# Mutational analysis of a minibinder against a Nitrososphaerota exosome protein

An aspartate on a surface loop is the most distinctive residue of this site on the target, an exosome protein from Nitrososphaerota. In the starting model, it hydrogen-bonds to the beginning of the third helix of an 84-residue minibinder. Beside the loop, strands present hydrophobic side chains bordered by charged ones. All structures and binding outcomes described here are computational predictions, and none has been measured experimentally.

Target sequence: MRVLSVTARAICHATEDEGKVLKALENVLGSIDGARLRREQLTGHYGDPIRLFTLELLDEDKARAVLENLKRSLSVPEKLTLVSEAFEDKGGEGILYVRLDKQCAYLGRLKLSERDAIRLEVRIVGSLDDLKEEMGVQ

Starting binder sequence: MSEFEKLAESLVEAAVLLIKEGGFTPKEAYEFMKRRLKNHKYLKISKENFKKIAKERGVSEEELVEEFMEILKNHPEFKEYLKN

Structure prediction before any mutation:
Amino acid sequence: MRVLSVTARAICHATEDEGKVLKALENVLGSIDGARLRREQLTGHYGDPIRLFTLELLDEDKARAVLENLKRSLSVPEKLTLVSEAFEDKGGEGILYVRLDKQCAYLGRLKLSERDAIRLEVRIVGSLDDLKEEMGVQ
Amino acid sequence: MSEFEKLAESLVEAAVLLIKEGGFTPKEAYEFMKRRLKNHKYLKISKENFKKIAKERGVSEEELVEEFMEILKNHPEFKEYLKN
Repeated sequence: MRVLSVTARAICHATEDEGKVLKALENVLGSIDGARLRREQLTGHYGDPIRLFTLELLDEDKARAVLENLKRSLSVPEKLTLVSEAFEDKGGEGILYVRLDKQCAYLGRLKLSERDAIRLEVRIVGSLDDLKEEMGVQ
Repeated sequence: MSEFEKLAESLVEAAVLLIKEGGFTPKEAYEFMKRRLKNHKYLKISKENFKKIAKERGVSEEELVEEFMEILKNHPEFKEYLKN
């Protein structure tokens, strides 16, 4: 099984510190050397800004390290949730969608969360069975 | 254009951009905007405008949230995404 890339996205609300949100993203990705950072403002002219940070990690060794960190850091129930619900299997390749708590990530911990989460897309060459073996949850 | 209308347009624009740029599904974008309007920890500038608009319209802040969410759900641009 190969890990091709990781895309990580997080919303930074007007009331949040950009540095803390970026630190949370960096903690999830580990090494961001060579990653591409995009900053987008999604709010129009009226209202509090919604800022979107997108990091793309295209180095396969670094992308694999992200998946290994998920394996090491998530609980067994969380890993079971990922392999059962979060993998879009396309027959020989797919995308693992992971949603992580922003505050936990800032503190250096990985925890699944659906609310205001860091949103990962892990691009994999392999099947669901390959992913289950890799995550150790067969 | 009233402050209500300005905020409604901003809400629709943001929801569409969350789908187009943020990787949100239409349902996720809808729920994100609803939580944002209800939760003052996400609002900075708009907090005072929200209270003012509710007062001027003679409705509670909760009722105003429902009015904005109805506008979003029925807005042609956003509704197009909900069809799929």

Each variant is made from the best design so far and compared with it. Mutations are always in the binder and are carried forward only where stated.

## 1. K44P

K44P is predicted to be tolerated, with no clear change in affinity. At the start of helix 3, the lysine backbone hydrogen-bonds to target D48. Proline has no amide hydrogen to donate and instead rests against target A14, T15 and D48, while binder I45 also gains contact with D48. The added packing may offset the lost bond. The starting design is retained.

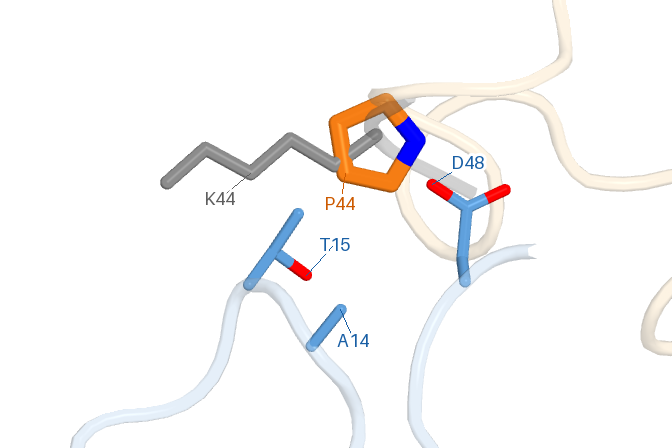
K44P beside target A14, T15 and D48, with the old side chain in gray, the new one in orange and target residues in blue. Dashes in these pictures mark polar contacts in a single prediction; the text counts only contacts that most of the models share.

## 2. E21R

With E21R, predicted affinity rises sharply. The original glutamate in helix 1 lies close to target E40, pairing like charges. Arginine forms a salt bridge with E40, its backbone hydrogen-bonds to target R9, and binder L18 gains contact with target I11. Turning repulsion into attraction probably accounts for much of the gain. E21R is carried forward.

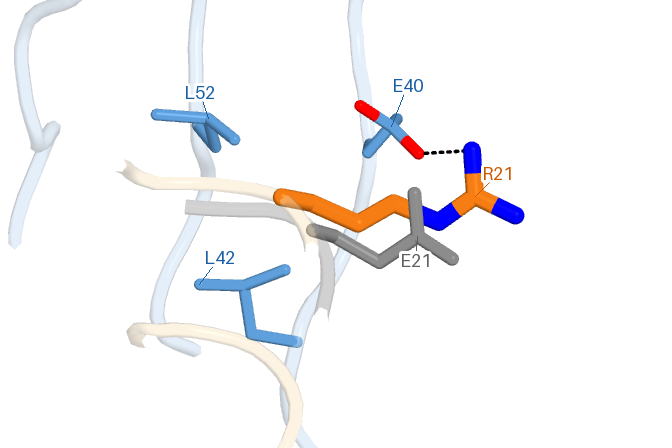
E21R with target E40, L42 and L52.

## 3. S46K

S46K is predicted to be severely damaging. This serine in helix 3 hydrogen-bonds to target D48 through both backbone and side chain. Lysine loses these bonds and lies against target G47. Although its charge complements the aspartate, the site appears to depend on the close geometry that a small hydroxyl side chain allows.

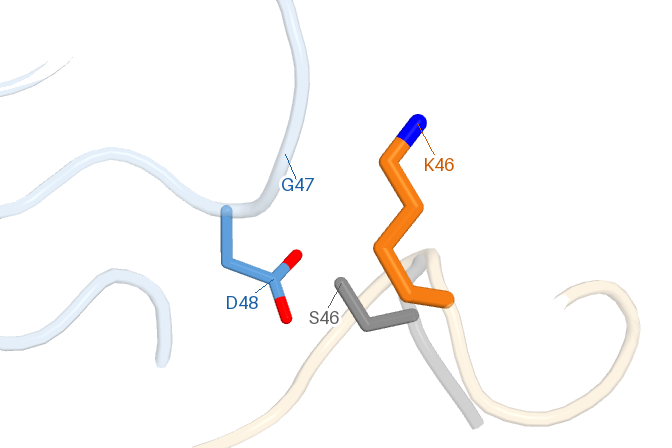
S46K near target G47 and D48.

## 4. L43V

Predicted affinity falls with L43V. Leucine, in the loop before helix 3, packs against target D48, whereas the shorter valine only grazes D48 and T15. Hydrogen bonds from binder G23 to target R119 and from binder N49 to target Y46 also disappear. Valine may lack the reach to seat this loop.

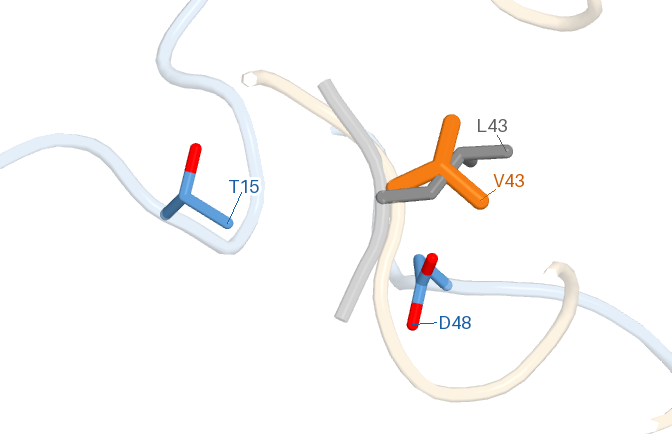
L43V beside target T15 and D48.

## 5. Y42N + L43V

Y42N + L43V lowers predicted affinity steeply. The tyrosine at the end of helix 2 lies against target H13, but asparagine gives up that contact and scarcely reaches target D48. Valine meets target G47 and D48. Elsewhere, binder L18, G23 and M33 lose their respective contacts with target I11, R119 and I50. The loss exceeds that of L43V alone, suggesting that removing the ring from H13 is costly in this setting.

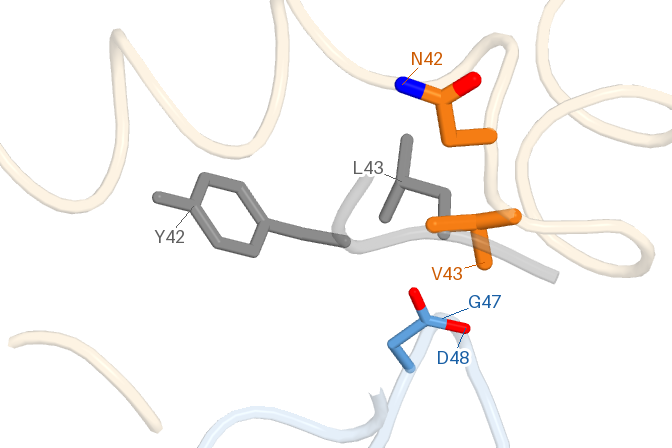
Y42N + L43V near target G47 and D48, with the old binder superimposed on the new pose.

## 6. L18I + L43E

The pair L18I + L43E is predicted to be highly damaging. In helix 1, isoleucine keeps the leucine's contact with target L42 but loses target I11. Glutamate at binder position 43 still touches target D48, now placing one negative charge beside another. Both reduced packing and repulsion are plausible causes, and this variant does not separate them.

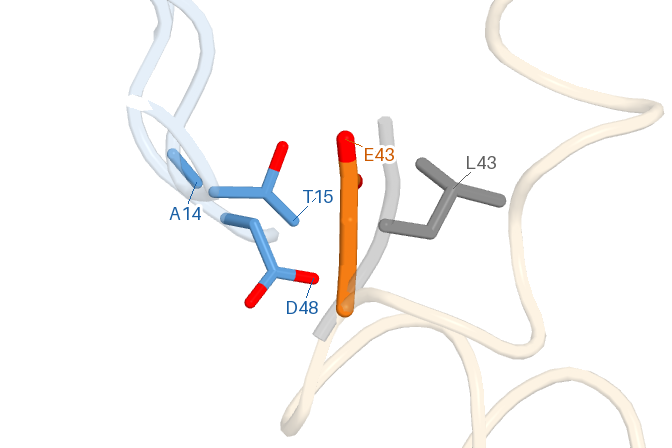
L43E with target A14, T15 and D48.

## 7. F32L + K44I

A large fall in predicted affinity follows F32L + K44I. Phenylalanine in helix 2 covers target I11 and H13, which leucine only brushes. Isoleucine preserves the backbone bond to target D48 and adds packing against target A14, D48 and P49, although binder N49 loses its bond to target Y46. The missing aromatic ring seems the likelier cause, but neither mutation is tested alone.

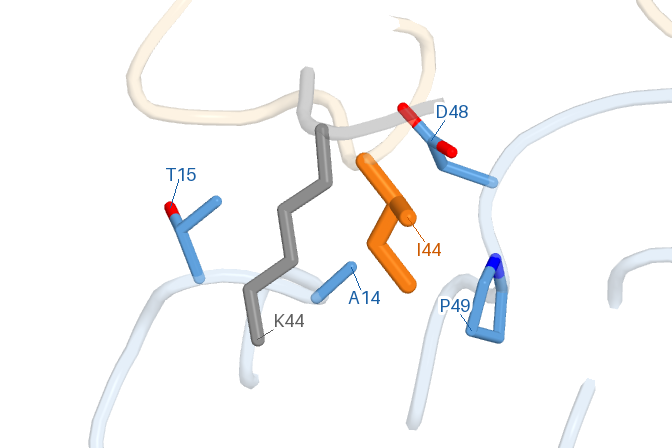
K44I among target A14, T15, D48 and P49.

## 8. L7N + L18F

L7N + L18F is predicted to be very damaging. Both leucines belong to helix 1, where L7 contacts target Y46 and L18 contacts target I11 and L42. The variant cannot be placed reliably on the target, so its contacts offer no explanation. On chemical grounds, asparagine removes hydrophobic surface and phenylalanine may be too bulky.

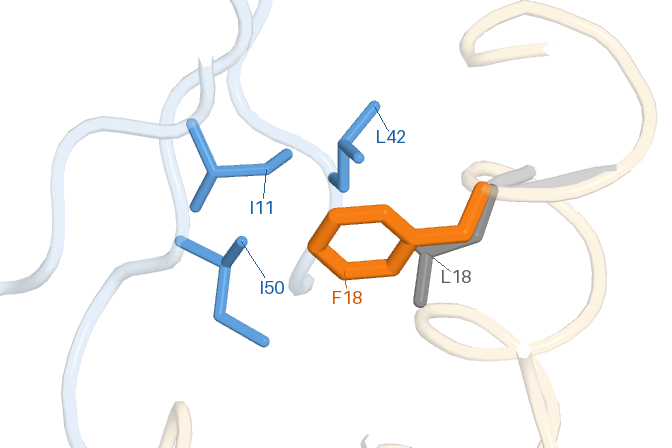
L18F near target I11, L42 and I50, with the variant superimposed on the earlier design's pose.

## 9. S10F + L17I

Predicted affinity falls sharply for S10F + L17I. The serine in helix 1 hydrogen-bonds to the backbone of target Y46. Phenylalanine cannot make that bond and instead lies against target T43 and G44. Binder position 17 contacts target L42 with either side chain, which points toward S10F as the problem without isolating it.

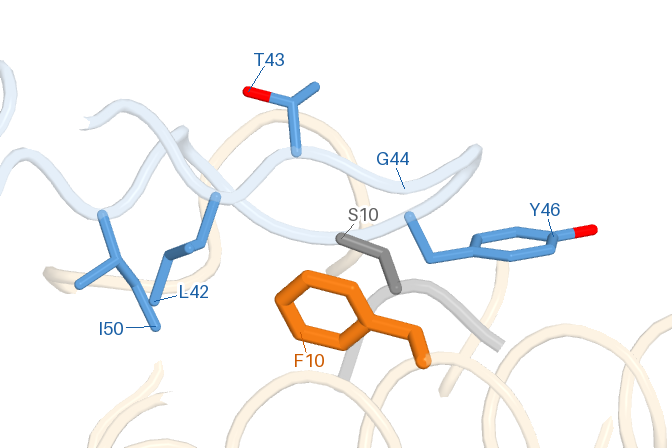
S10F with target L42, T43, G44, Y46 and I50.

## 10. E28K

E28K causes a large drop in predicted affinity. The glutamate in helix 2 forms salt bridges with target R99 and R119. The lysine variant has no dependable binding pose, so its new contacts are unknown. A reasonable inference is that reversing the charge replaces attraction to these arginines with repulsion.

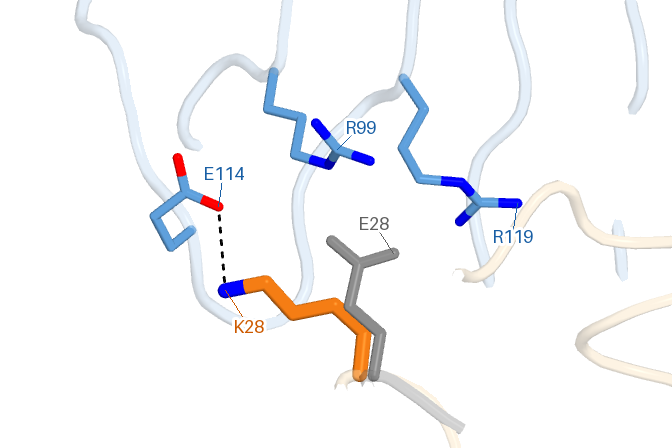
E28K with target R99, E114 and R119.

## 11. Y42N + L43F

Y42N + L43F is predicted to be advantageous. Asparagine again gives up the tyrosine's contact with target H13 and only skims target T15. Phenylalanine, however, extends beyond the leucine's contact with target D48 to cover target H13, A14 and T15 as well. Binder R36 gains a hydrogen bond to the backbone of target P49.

This variant differs from variant 5 only at position 43, so phenylalanine is clearly favored over valine alongside N42. Its ring probably takes over the tyrosine's role at H13. Whether Y42N itself helps is unresolved, and both mutations are carried forward.

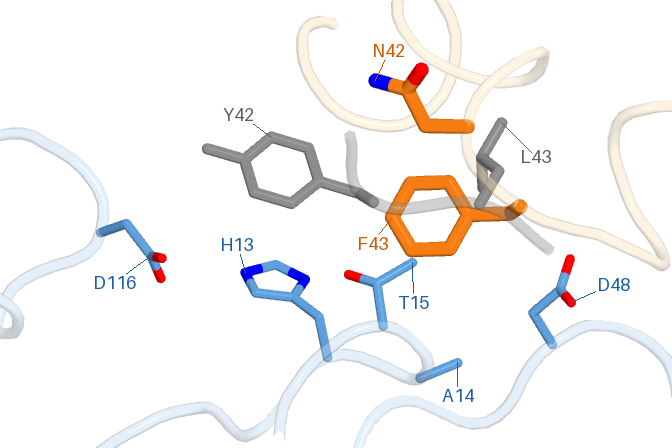
Y42N + L43F among target H13, A14, T15, D48 and D116.

## 12. S10D

S10D leaves predicted affinity essentially unchanged. Like serine, aspartate packs against target Y46 and hydrogen-bonds to its backbone. It adds a bond to the backbone of target G47 and contact with target G44. However, binder E3 and N49 lose their bonds to Y46, and binder G23 loses its bond to target R119. These changes may cancel out, and the best design so far keeps serine.

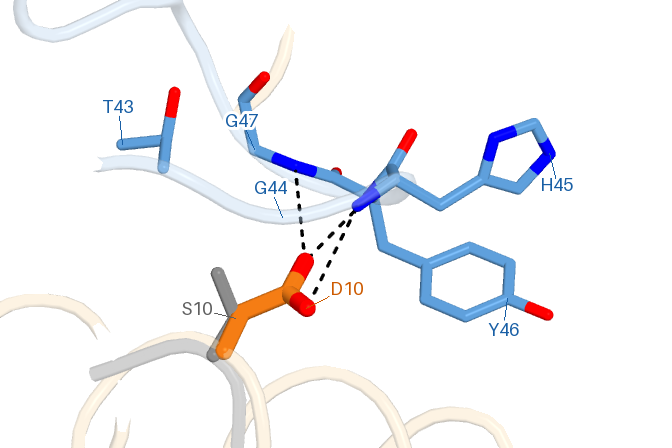
S10D beside the target loop from T43 to G47.

## 13. S46K

Made in the updated design, S46K is again predicted to be severely damaging. The serine's hydrogen bonds to target D48 vanish, and lysine finds no stable partner. Binder K44 gains contact with D48, but binder F43 loses target A14 and T15, and binder I45 loses target G47. The same result in two backgrounds supports a role for serine in anchoring this region.

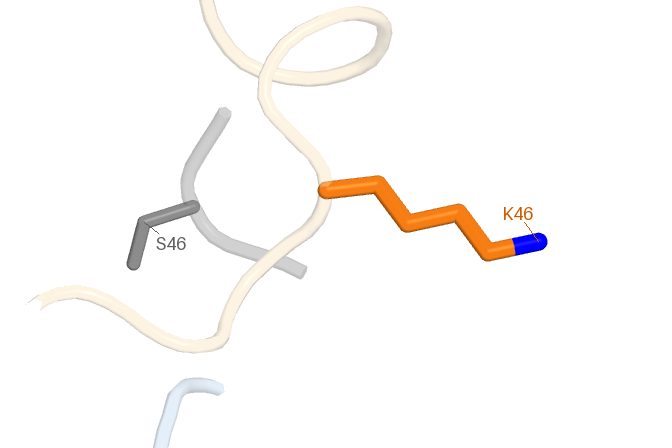
S46K, with the old binder superimposed on the new pose and no target residue near enough to be drawn.

## 14. K44P + I45A

Predicted affinity rises with K44P + I45A. Proline loses the lysine's backbone bond to target D48 and makes only glancing contact with target T15 and D48. Alanine retains the isoleucine's backbone bond to D48 and its packing against target G47 and D48, so a large side chain seems unnecessary here. In helix 1, binder A14 gains packing and a backbone-to-backbone hydrogen bond with target L42.

These distant gains suggest a small shift in how the binder sits. K44P alone is neutral in variant 1, but the background differs, so the benefit cannot be assigned to I45A alone. Both mutations are carried forward.

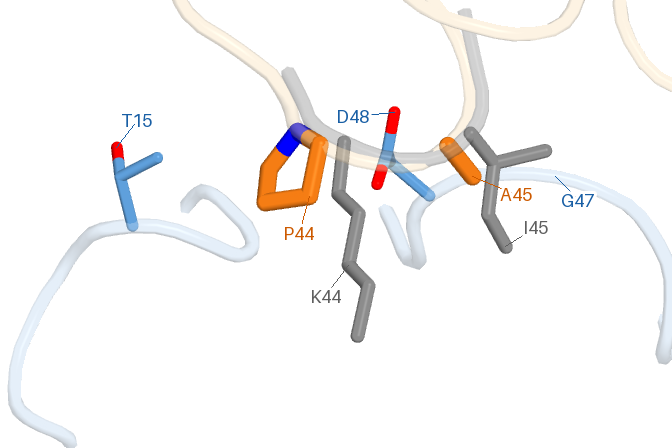
K44P + I45A with target T15, G47 and D48.

## 15. L7R + A14V

The combination L7R + A14V is predicted to be strongly damaging. Arginine maintains the leucine's contact with target Y46. Valine loses the alanine's backbone bond and close packing with target L42, leaving marginal contact with target L42, T43 and I50. Binder N49 gains contact with Y46, but binder E3 and S10 lose their hydrogen bonds to that target loop. The branched valine may push helix 1 away, although L7R could also contribute.

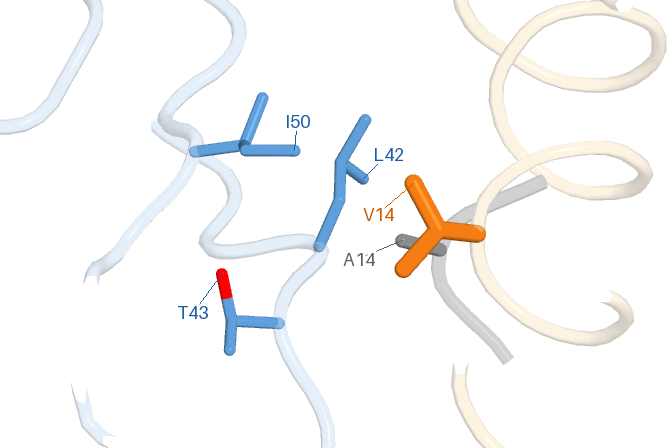
Binder A14V near target L42, T43 and I50.

## 16. S10T + A14H

With S10T + A14H, predicted affinity falls steeply. Threonine touches target G44 but loses the serine's bonds to the backbone of target T43 and Y46, along with its packing against Y46. Histidine replaces the alanine's backbone bond to target L42 with side-chain bonds to the backbone of L42 and G44, and packs against L42 and T43. Despite these new contacts, the larger pair appears to fit the loop poorly.

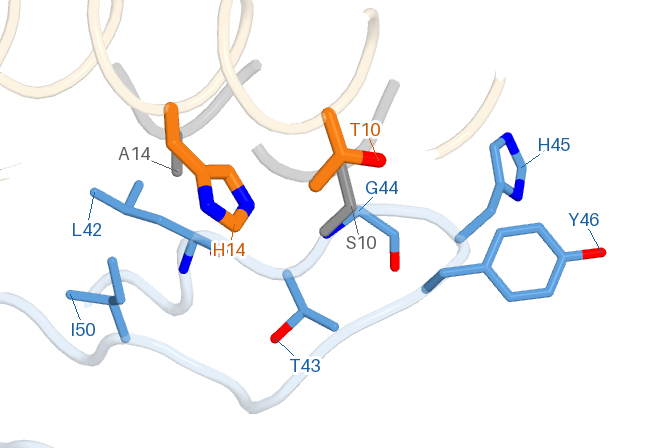
S10T + A14H beside target I50 and the target loop from L42 to Y46.

## 17. E3D + R35L

E3D + R35L is predicted to be damaging. Aspartate in helix 1 keeps the glutamate's hydrogen bond and packing with target Y46. In helix 2, leucine removes a positive charge near target R115 and packs against that residue. Binder M33 and N49 also gain contact with target I50 and Y46, respectively. These changes do not explain the decline. It may instead reflect the loss of bonds from binder S10 and A14 to the backbone of target T43 and L42.

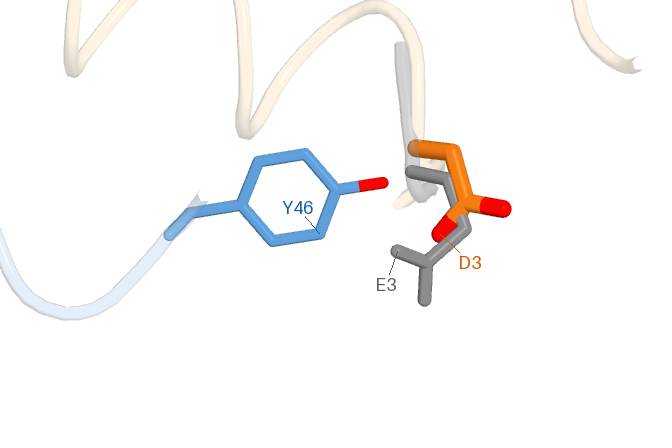
E3D next to target Y46.

## 18. E28Y

E28Y sharply reduces predicted affinity. Tyrosine lies against target R119 and hydrogen-bonds to the backbone of target E114, but the glutamate's salt bridges to target R99 and R119 are gone. Together with E28K, this suggests that the position needs a negative charge, for which these neutral contacts are a poor substitute.

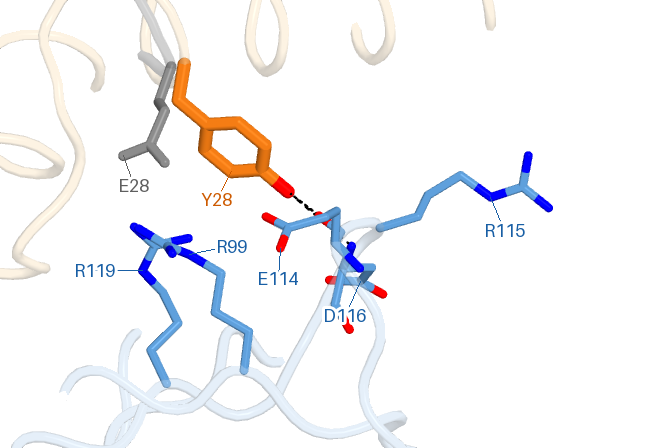
E28Y among target R99, E114, R115, D116 and R119.

## 19. A14S + F43Y

A14S + F43Y is predicted to be highly damaging. Serine loses the alanine's backbone bond and close packing with target L42, and binder S10 loses its bond to target T43. Tyrosine stays against target T15 and D48 but hydrogen-bonds to target H13, where phenylalanine packs. Each mutation adds only a hydroxyl group, so at least one of these sites appears sensitive to extra size or polarity.

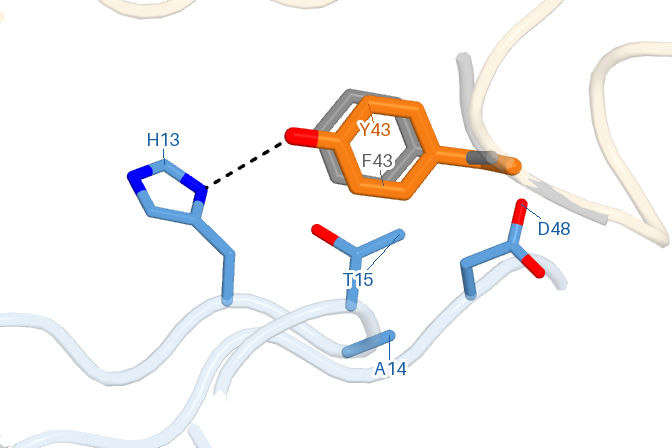
F43Y with target H13, A14, T15 and D48.

## The final design and the target's preferences

The best design overall is variant 14, which carries E21R + Y42N + L43F + K44P + I45A. Its predicted affinity is far higher than that of the starting design, and its interface is modelled with confidence.

Final binder sequence: MSEFEKLAESLVEAAVLLIKRGGFTPKEAYEFMKRRLKNHKNFPASKENFKKIAKERGVSEEELVEEFMEILKNHPEFKEYLKN

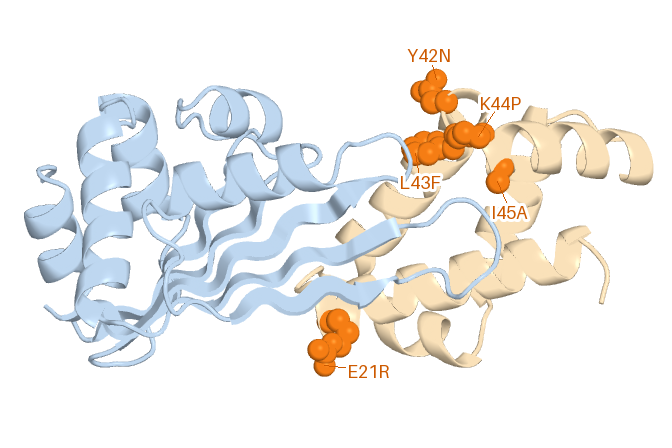
The final complex, with the target in pale blue, the binder in pale orange and side chains that differ from the start as orange spheres.

The predictions favor complementary charges over the target's strands: arginine at binder position 21 opposite target E40, and glutamate at position 28 opposite target R99 and R119. Single mutations support both choices. Between these charges, binder L17, L18, F24 and F32 cover the hydrophobic surface formed by target I11, L42 and I50.

Around target D48, the predictions favor serine at binder position 46 and a backbone hydrogen bond from position 45, where alanine suffices. Proline is accepted at position 44. Phenylalanine at position 43 covers target H13, T15 and D48, while binder R36 hydrogen-bonds to H13 and the D48 backbone.

Along the target loop from L42 to Y46, small residues appear to fit best: alanine at binder position 14 and serine or aspartate at position 10, with binder E3, K6 and L7 surrounding target Y46. Much of this evidence comes from paired mutations and is less certain.

The predictions argue against larger side chains at positions 10 and 14, an acid at 21, loss of the acid at 28, valine or glutamate at 43, lysine at 46, and removing an aromatic contact with target H13 without replacing it.